The target is the reductase component of p-hydroxyphenylacetate 3-hydroxylase from Pseudomonadota.

Target sequence: MFEPSPERFRAALGRFATGVTIVTARAADGAPVGLTANSFNSVSLEPPLVLWSLALRSRALPVFESAAHYAIHVLGVTQQALAQRFASRQADRWAGVAWTPNADGVPLLPDCAAVFECRSRSRYVEGDHVILVAEVLRCRHDGTASPLLYHGGRFYTEHPL

Starting nanobody, numbered sequentially: QVQLQESGGGLVQSGGSLRLSCAASRNINLFGTRGWYRQAPGNQRELVASITLSGTANYVDSVKGRFTISRDIAENTVYLQMNSLNPEDTAVYYCKGSDIHDGEKYDYWGKGTQVTVSS

All structures and binding changes come from a model's predictions of each interface, not from measurement.

## Mutant 1

F31L/T52S/H101Y alters all three binding loops (CDRs) of the starting nanobody, which has no reliable placement on the target. Predicted binding is reduced, and no contacts can be assigned to explain why.

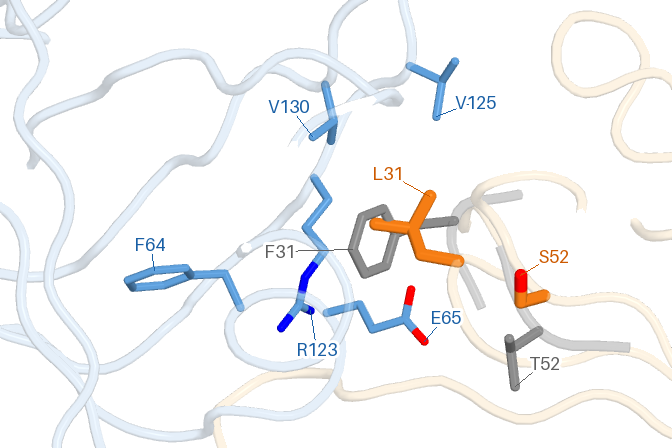
F31L/T52S near target Phe64, Glu65 and Arg123, with old side chains gray, new ones orange and target residues blue. The close-ups each come from a single predicted structure, whose polar contacts are dashed; the description keeps to bonds found in a majority of the models.

## Mutant 2

T52R/S54H replaces two small CDR2 hydroxyl residues, whose contacts are unknown, with bulkier ones. The modelled interaction gets weaker, and the binder remains unplaced.

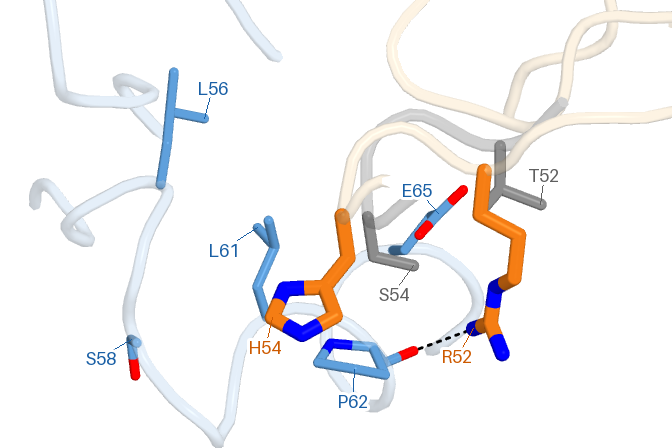
T52R/S54H near target Leu61, Pro62 and Glu65.

## Mutant 3

F31Y/L53V adds a hydroxyl in CDR1 and shortens a hydrophobic side chain in CDR2. This reduces predicted binding, again without an interpretable interface.

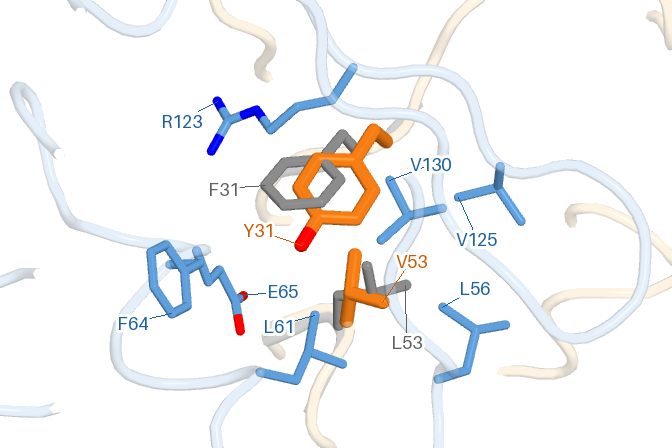
F31Y/L53V near target Leu56, Leu61 and Val125.

## Mutant 4

N29E/F31D/S54V puts two acids into CDR1 and removes a CDR2 hydroxyl. The modelled interaction weakens, and the docking stays too uncertain to suggest a cause.

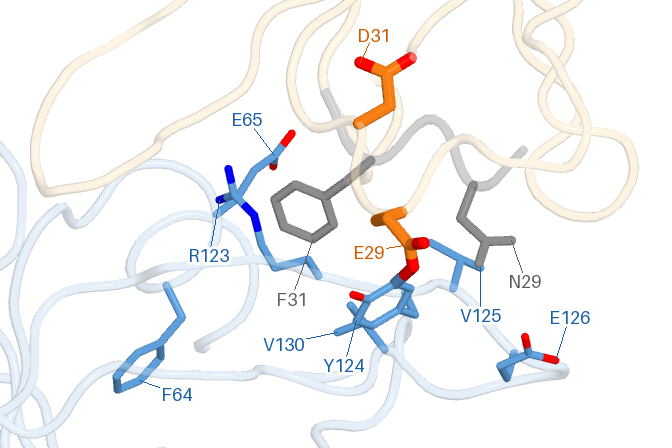
N29E/F31D near target Arg123, Val125 and Glu126.

## Mutant 5

N29D/T33A/D99E adds a charge and trims a threonine in CDR1, and lengthens a CDR3 acid. Predicted binding is reduced with no settled orientation, so the starting sequence remains the parent.

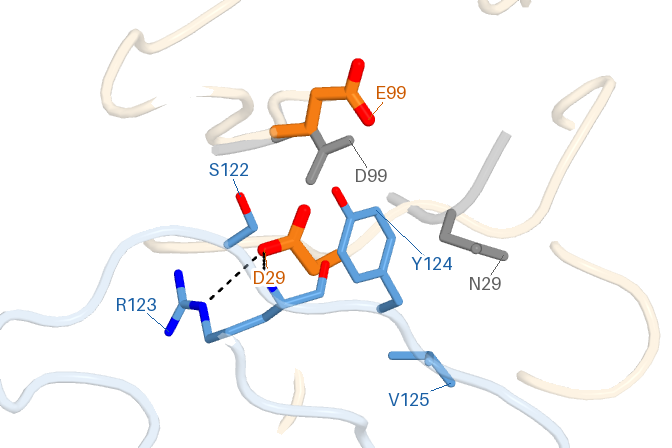
N29D/D99E near target Ser122 to Val125, with the parent overlaid on the mutant's pose.

## Mutant 6

L30V/G32I/H101Y introduces two β-branched residues in CDR1 and a tyrosine in CDR3, at positions without known contacts. Predicted binding is greatly improved, and this mutant becomes the parent.

The binder now adopts a defined position. Its Val30 rests against target Tyr124, and its Ile32 against target Arg123. Binder Tyr101 lies along target Arg121 and Ser122 and hydrogen-bonds to the arginine. The added nonpolar surface plausibly helps anchor both loops, though no single mutation can be credited.

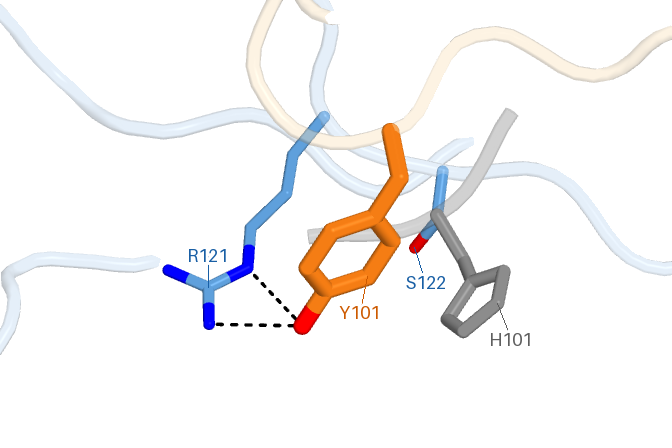
H101Y beside target Arg121 and Ser122.

## Mutant 7

I100L moves the branch point of a CDR3 residue whose backbone hydrogen-bonds to target Arg123. Predicted binding is essentially unchanged, and the parent is retained. Leucine keeps that bond, which needs no particular side chain, and its added contact with target Ala68 apparently contributes little.

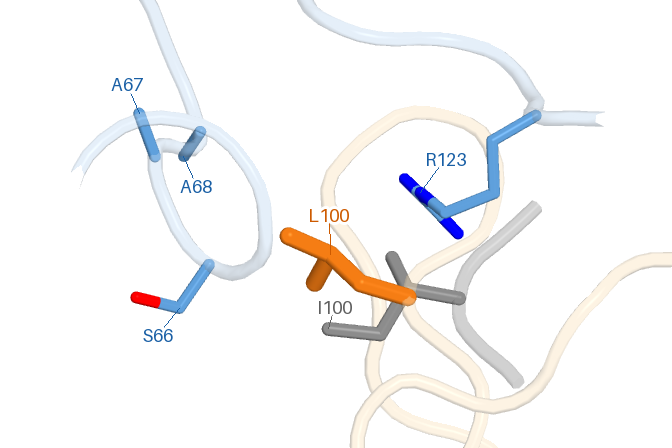
I100L beside target Ser66, Ala68 and Arg123.

## Mutant 8

N29F/S54P/I100E changes three contacting residues. Binder Asn29 touches target Val125, and the Ile100 backbone bonds to target Arg123. Binder Ser54 sits against target Leu61 and Pro62, bonding to Glu65 through both backbone and hydroxyl.

The modelled interaction gets much weaker, and the defined placement is lost. Proline lacks both a hydroxyl and an amide hydrogen, making it a likely contributor, although the other mutations may matter too.

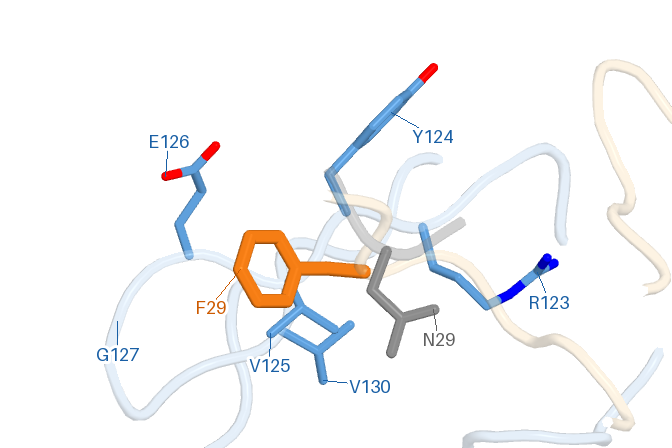
N29F near target Tyr124, Val125 and Glu126, overlaid on the parent's pose.

## Mutant 9

T56I/D99Q replaces a CDR2 threonine that has no persistent contact and a CDR3 aspartate salt-bridged to target Arg123. Predicted binding improves, and both mutations are carried forward.

Binder Ile56 only grazes target Pro62, and Gln99 has no stable partner. Elsewhere, binder Asn29 meets target Ser122, and both Asn29 and Val30 bond to the target's Arg123 backbone. Binder Ile32 and Ile100 release Arg123, and binder Asp102 loses a salt bridge to target Arg119. Better pairing of CDR1 with the target strand may outweigh these losses.

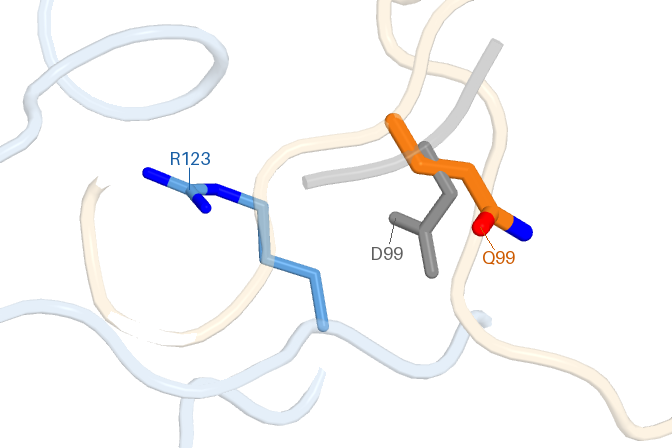
D99Q beside target Arg123.

## Mutant 10

I28W/I32A enlarges a CDR1 residue that brushes target Arg123 and Tyr124, and truncates one lying against the target's helical Glu65 and Ser66. Predicted binding is sharply reduced, leaving no dependable docking. Lost packing at position 32 or crowding by tryptophan could be responsible.

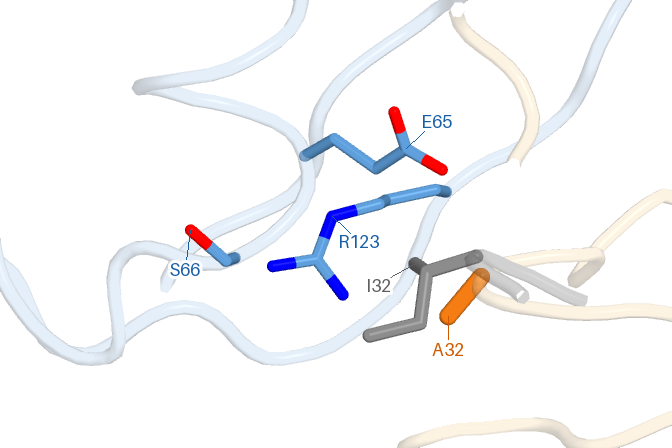
I32A beside target Glu65, Ser66 and Arg123.

## Mutant 11

D102N neutralizes a CDR3 residue that lies near target Glu135 and pairs backbone to backbone with target Arg121. The modelled interaction gets weaker.

The backbone bond persists and the like-charge pairing is gone, so local chemistry does not explain the result. The cost may lie in CDR1, where Val30 gains target Tyr124, but Asn29 loses target Ser122 and the Arg123 backbone, and Ile32 loses target Ser66.

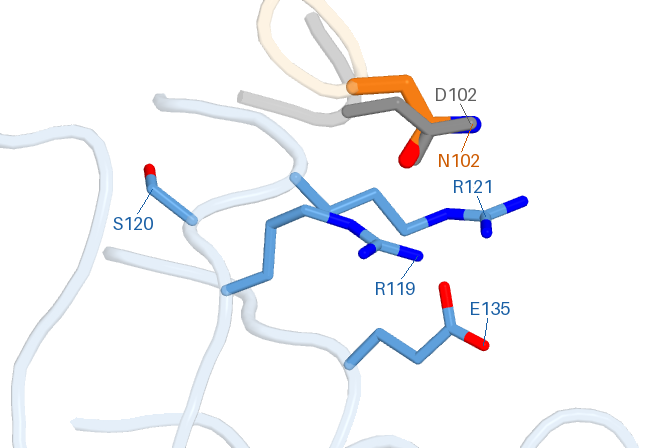
D102N beside target Arg121 and Glu135.

## Mutant 12

I28G/I100L/D102N removes the side chain that skims target Arg123 and Tyr124, and revisits the CDR3 positions touching target Ser66 and Arg121. The modelled interaction gets stronger, giving a new parent.

Binder Gly28 stays in marginal contact. Binder Leu100 keeps Ser66 and adds packing and a backbone bond to target Arg123, while Asn102 pairs with the backbones of target Ser120 and Arg121. Binder Ile32 regains Arg123, and Leu53 loses target Leu56. Neither CDR3 mutation helped alone (I100L on an earlier parent), so the gain may reflect glycine's flexibility or the combination.

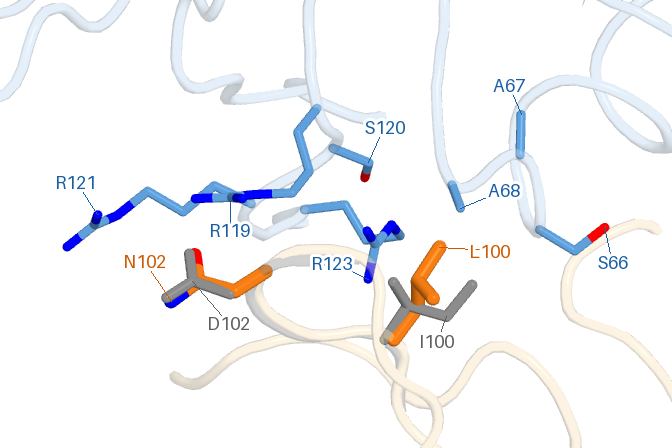
I100L/D102N near target Ser66, Ser120, Arg121 and Arg123.

## Mutant 13

T52Y/Y101H/G103E alters a threonine hydrogen-bonded to target Glu65, the tyrosine on target Arg121 and Ser122, and a glycine paired with the target's Ser120 backbone. Predicted binding is greatly reduced.

Binder Tyr52 touches Glu65 without bonding, His101 only brushes target Ser66, and Glu103 holds no contact. Binder Leu100 also loses Ser66 and its bond to target Arg123. CDR3 appears to disengage from the strand, which gains at binder Val30 and Leu53 do not offset.

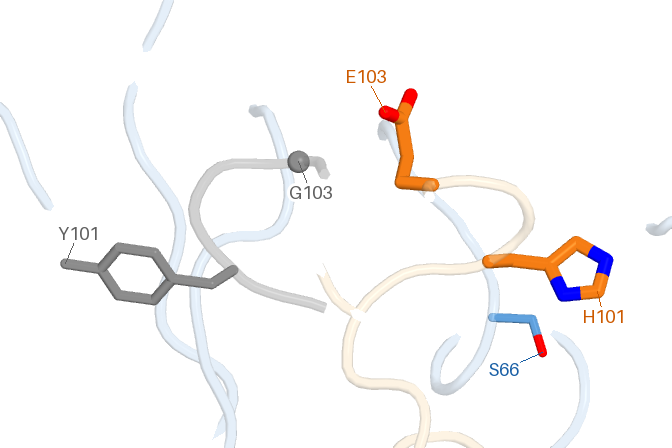
Y101H/G103E with target Ser66, the parent overlaid on the mutant's pose.

## Mutant 14

G28R/I56V/N102H changes the glycine near target Arg123 and Tyr124, an isoleucine now resting on target Pro62, and the asparagine paired with target Ser120 and Arg121. The result is a weaker modelled interaction.

Binder Arg28 leans on Tyr124 and His102 preserves the backbone pairing, but Val56 no longer holds Pro62. That loss, or reduced flexibility at position 28, may be the cause.

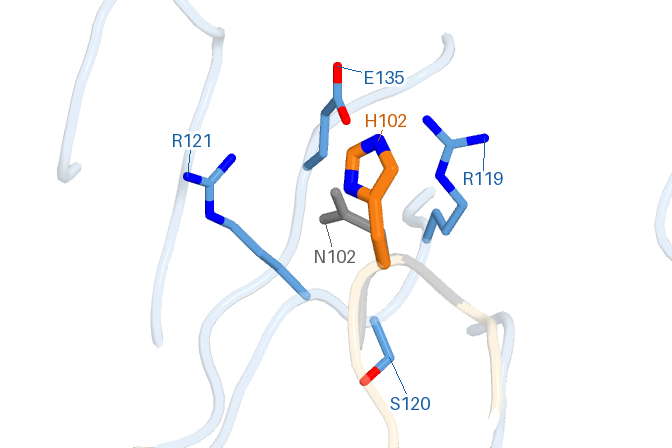
N102H beside target Ser120, Arg121 and Glu135.

## Mutant 15

G28Y/N29F/T52I replaces the same glycine, an asparagine that touches target Ser122 and bonds to Arg123, and the threonine bonded to target Glu65. The modelled interaction becomes far weaker.

Neither aromatic ring finds a lasting contact, and binder Ile52 meets target Pro62 instead of Glu65. Binder Val30 loses its strand pairing, while Leu53 and Ile56 lose packing against the target helix. The likely problem is that nonpolar side chains cannot replace the hydrogen bonds at positions 29 and 52.

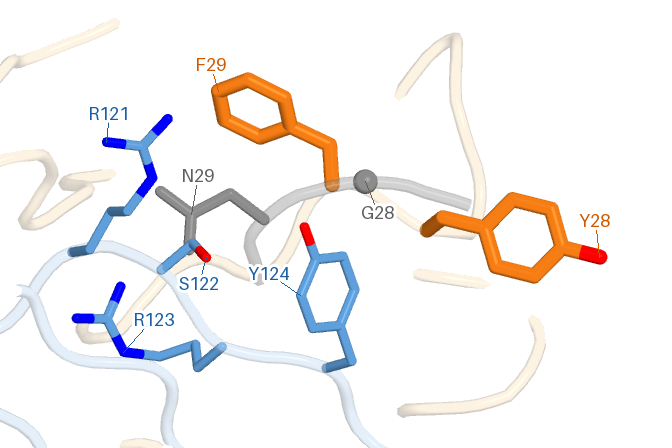
G28Y/N29F near target Ser122, Arg123 and Tyr124.

## Mutant 16

G28F/L53Y/S54N enlarges the peripheral glycine and two CDR2 residues that hydrogen-bond to target Glu65. Predicted binding falls steeply, and the binder cannot be placed reliably. Larger residues may not fit where serine sits against target Leu61 and Pro62, though the three effects are not separable.

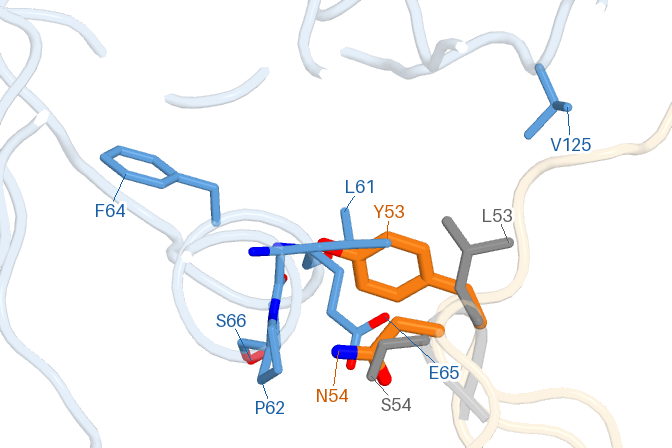
L53Y/S54N near target Leu61, Pro62 and Glu65, overlaid on the parent's pose.

## Mutant 17

N29L/N102V/G103E changes residues that hydrogen-bond along the target strand, at Arg123, Arg121 and Ser120. A large reduction in predicted binding follows, with no trustworthy complex. Leucine cannot reproduce asparagine's side-chain bonds, and glutamate may disturb a backbone shape that glycine permits.

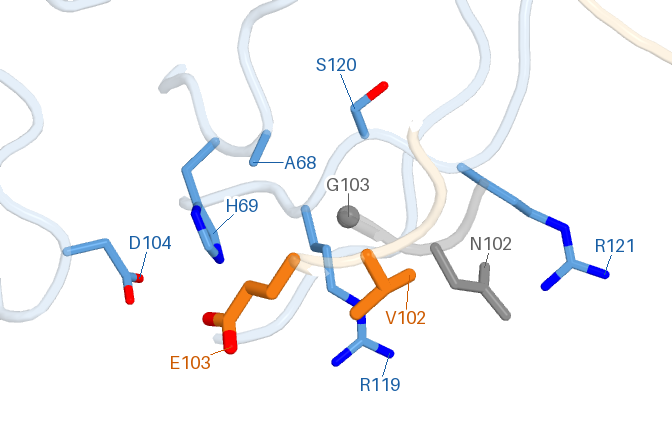
N102V/G103E near target Arg119, Ser120 and Arg121, overlaid on the parent's pose.

## Mutant 18

F31L shrinks a CDR1 residue with no persistent target contact. Predicted binding is improved, and the mutation is kept.

Leucine makes no stable contact either, suggesting an indirect effect on loop shape. Binder Asn29 leaves target Ser122 and the Arg123 backbone to pack and hydrogen-bond with target Val125, while binder Val30 gives up its backbone bond to Arg123. The same mutation was part of mutant 1, so a losing combination does not rule out its components.

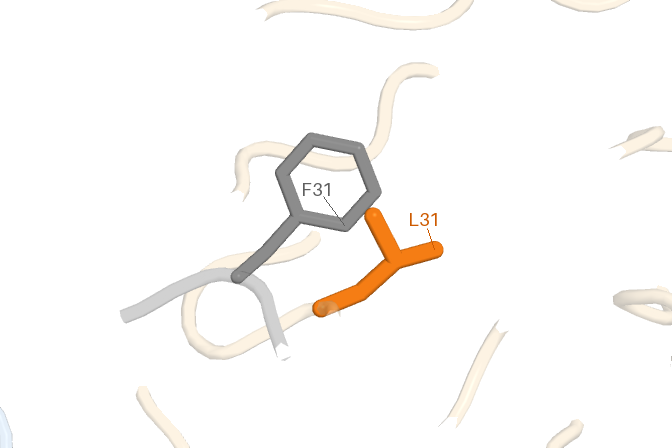
Close-up of F31L in the binder.

## What the predictions favor

Mutant 18 is the best design overall, with a confidently modelled interface and predicted binding far above that of the start. It carries I28G/L30V/F31L/G32I/T56I/D99Q/I100L/H101Y/D102N.

Final sequence: QVQLQESGGGLVQSGGSLRLSCAASRNGNVLITRGWYRQAPGNQRELVASITLSGIANYVDSVKGRFTISRDIAENTVYLQMNSLNPEDTAVYYCKGSQLYNGEKYDYWGKGTQVTVSS

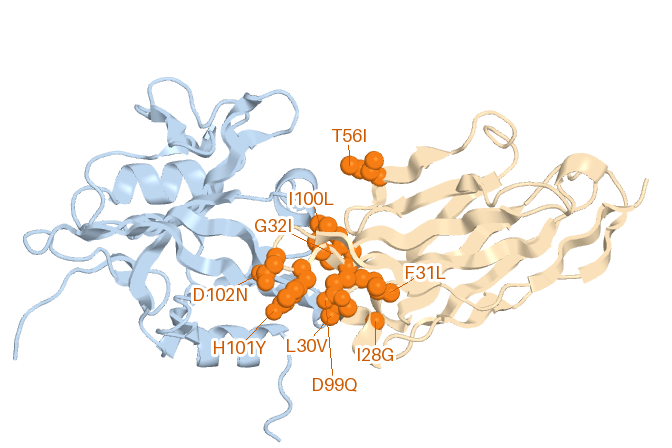
The final complex, with the target pale blue, the binder pale orange and side chains differing from the start as orange spheres.

The predictions favor a binder that engages both the target strand from Ser120 to Glu126 and the helix around Glu65. Along the strand, they favor a hydrogen-bonding amide at binder position 29, compact hydrophobic residues at 30 and 32, and tyrosine at 101 against target Arg121. Binder position 102 contributes through its backbone, preferably followed by glycine.

At the helix, small hydroxyl residues at binder positions 52 and 54 bond to target Glu65, and binder Leu100 covers target Ser66. Binder Leu53 fills a nonpolar patch of target Leu56, Leu61, Val125 and Val130, with framework Ile73 also touching Leu56.

The changes to avoid, judging from combined mutations, are hydrophobic replacements for binder Asn29, large residues at 28, truncation at 32, loss of the hydroxyls at 52 and 54 or added bulk there, and glutamate at 103.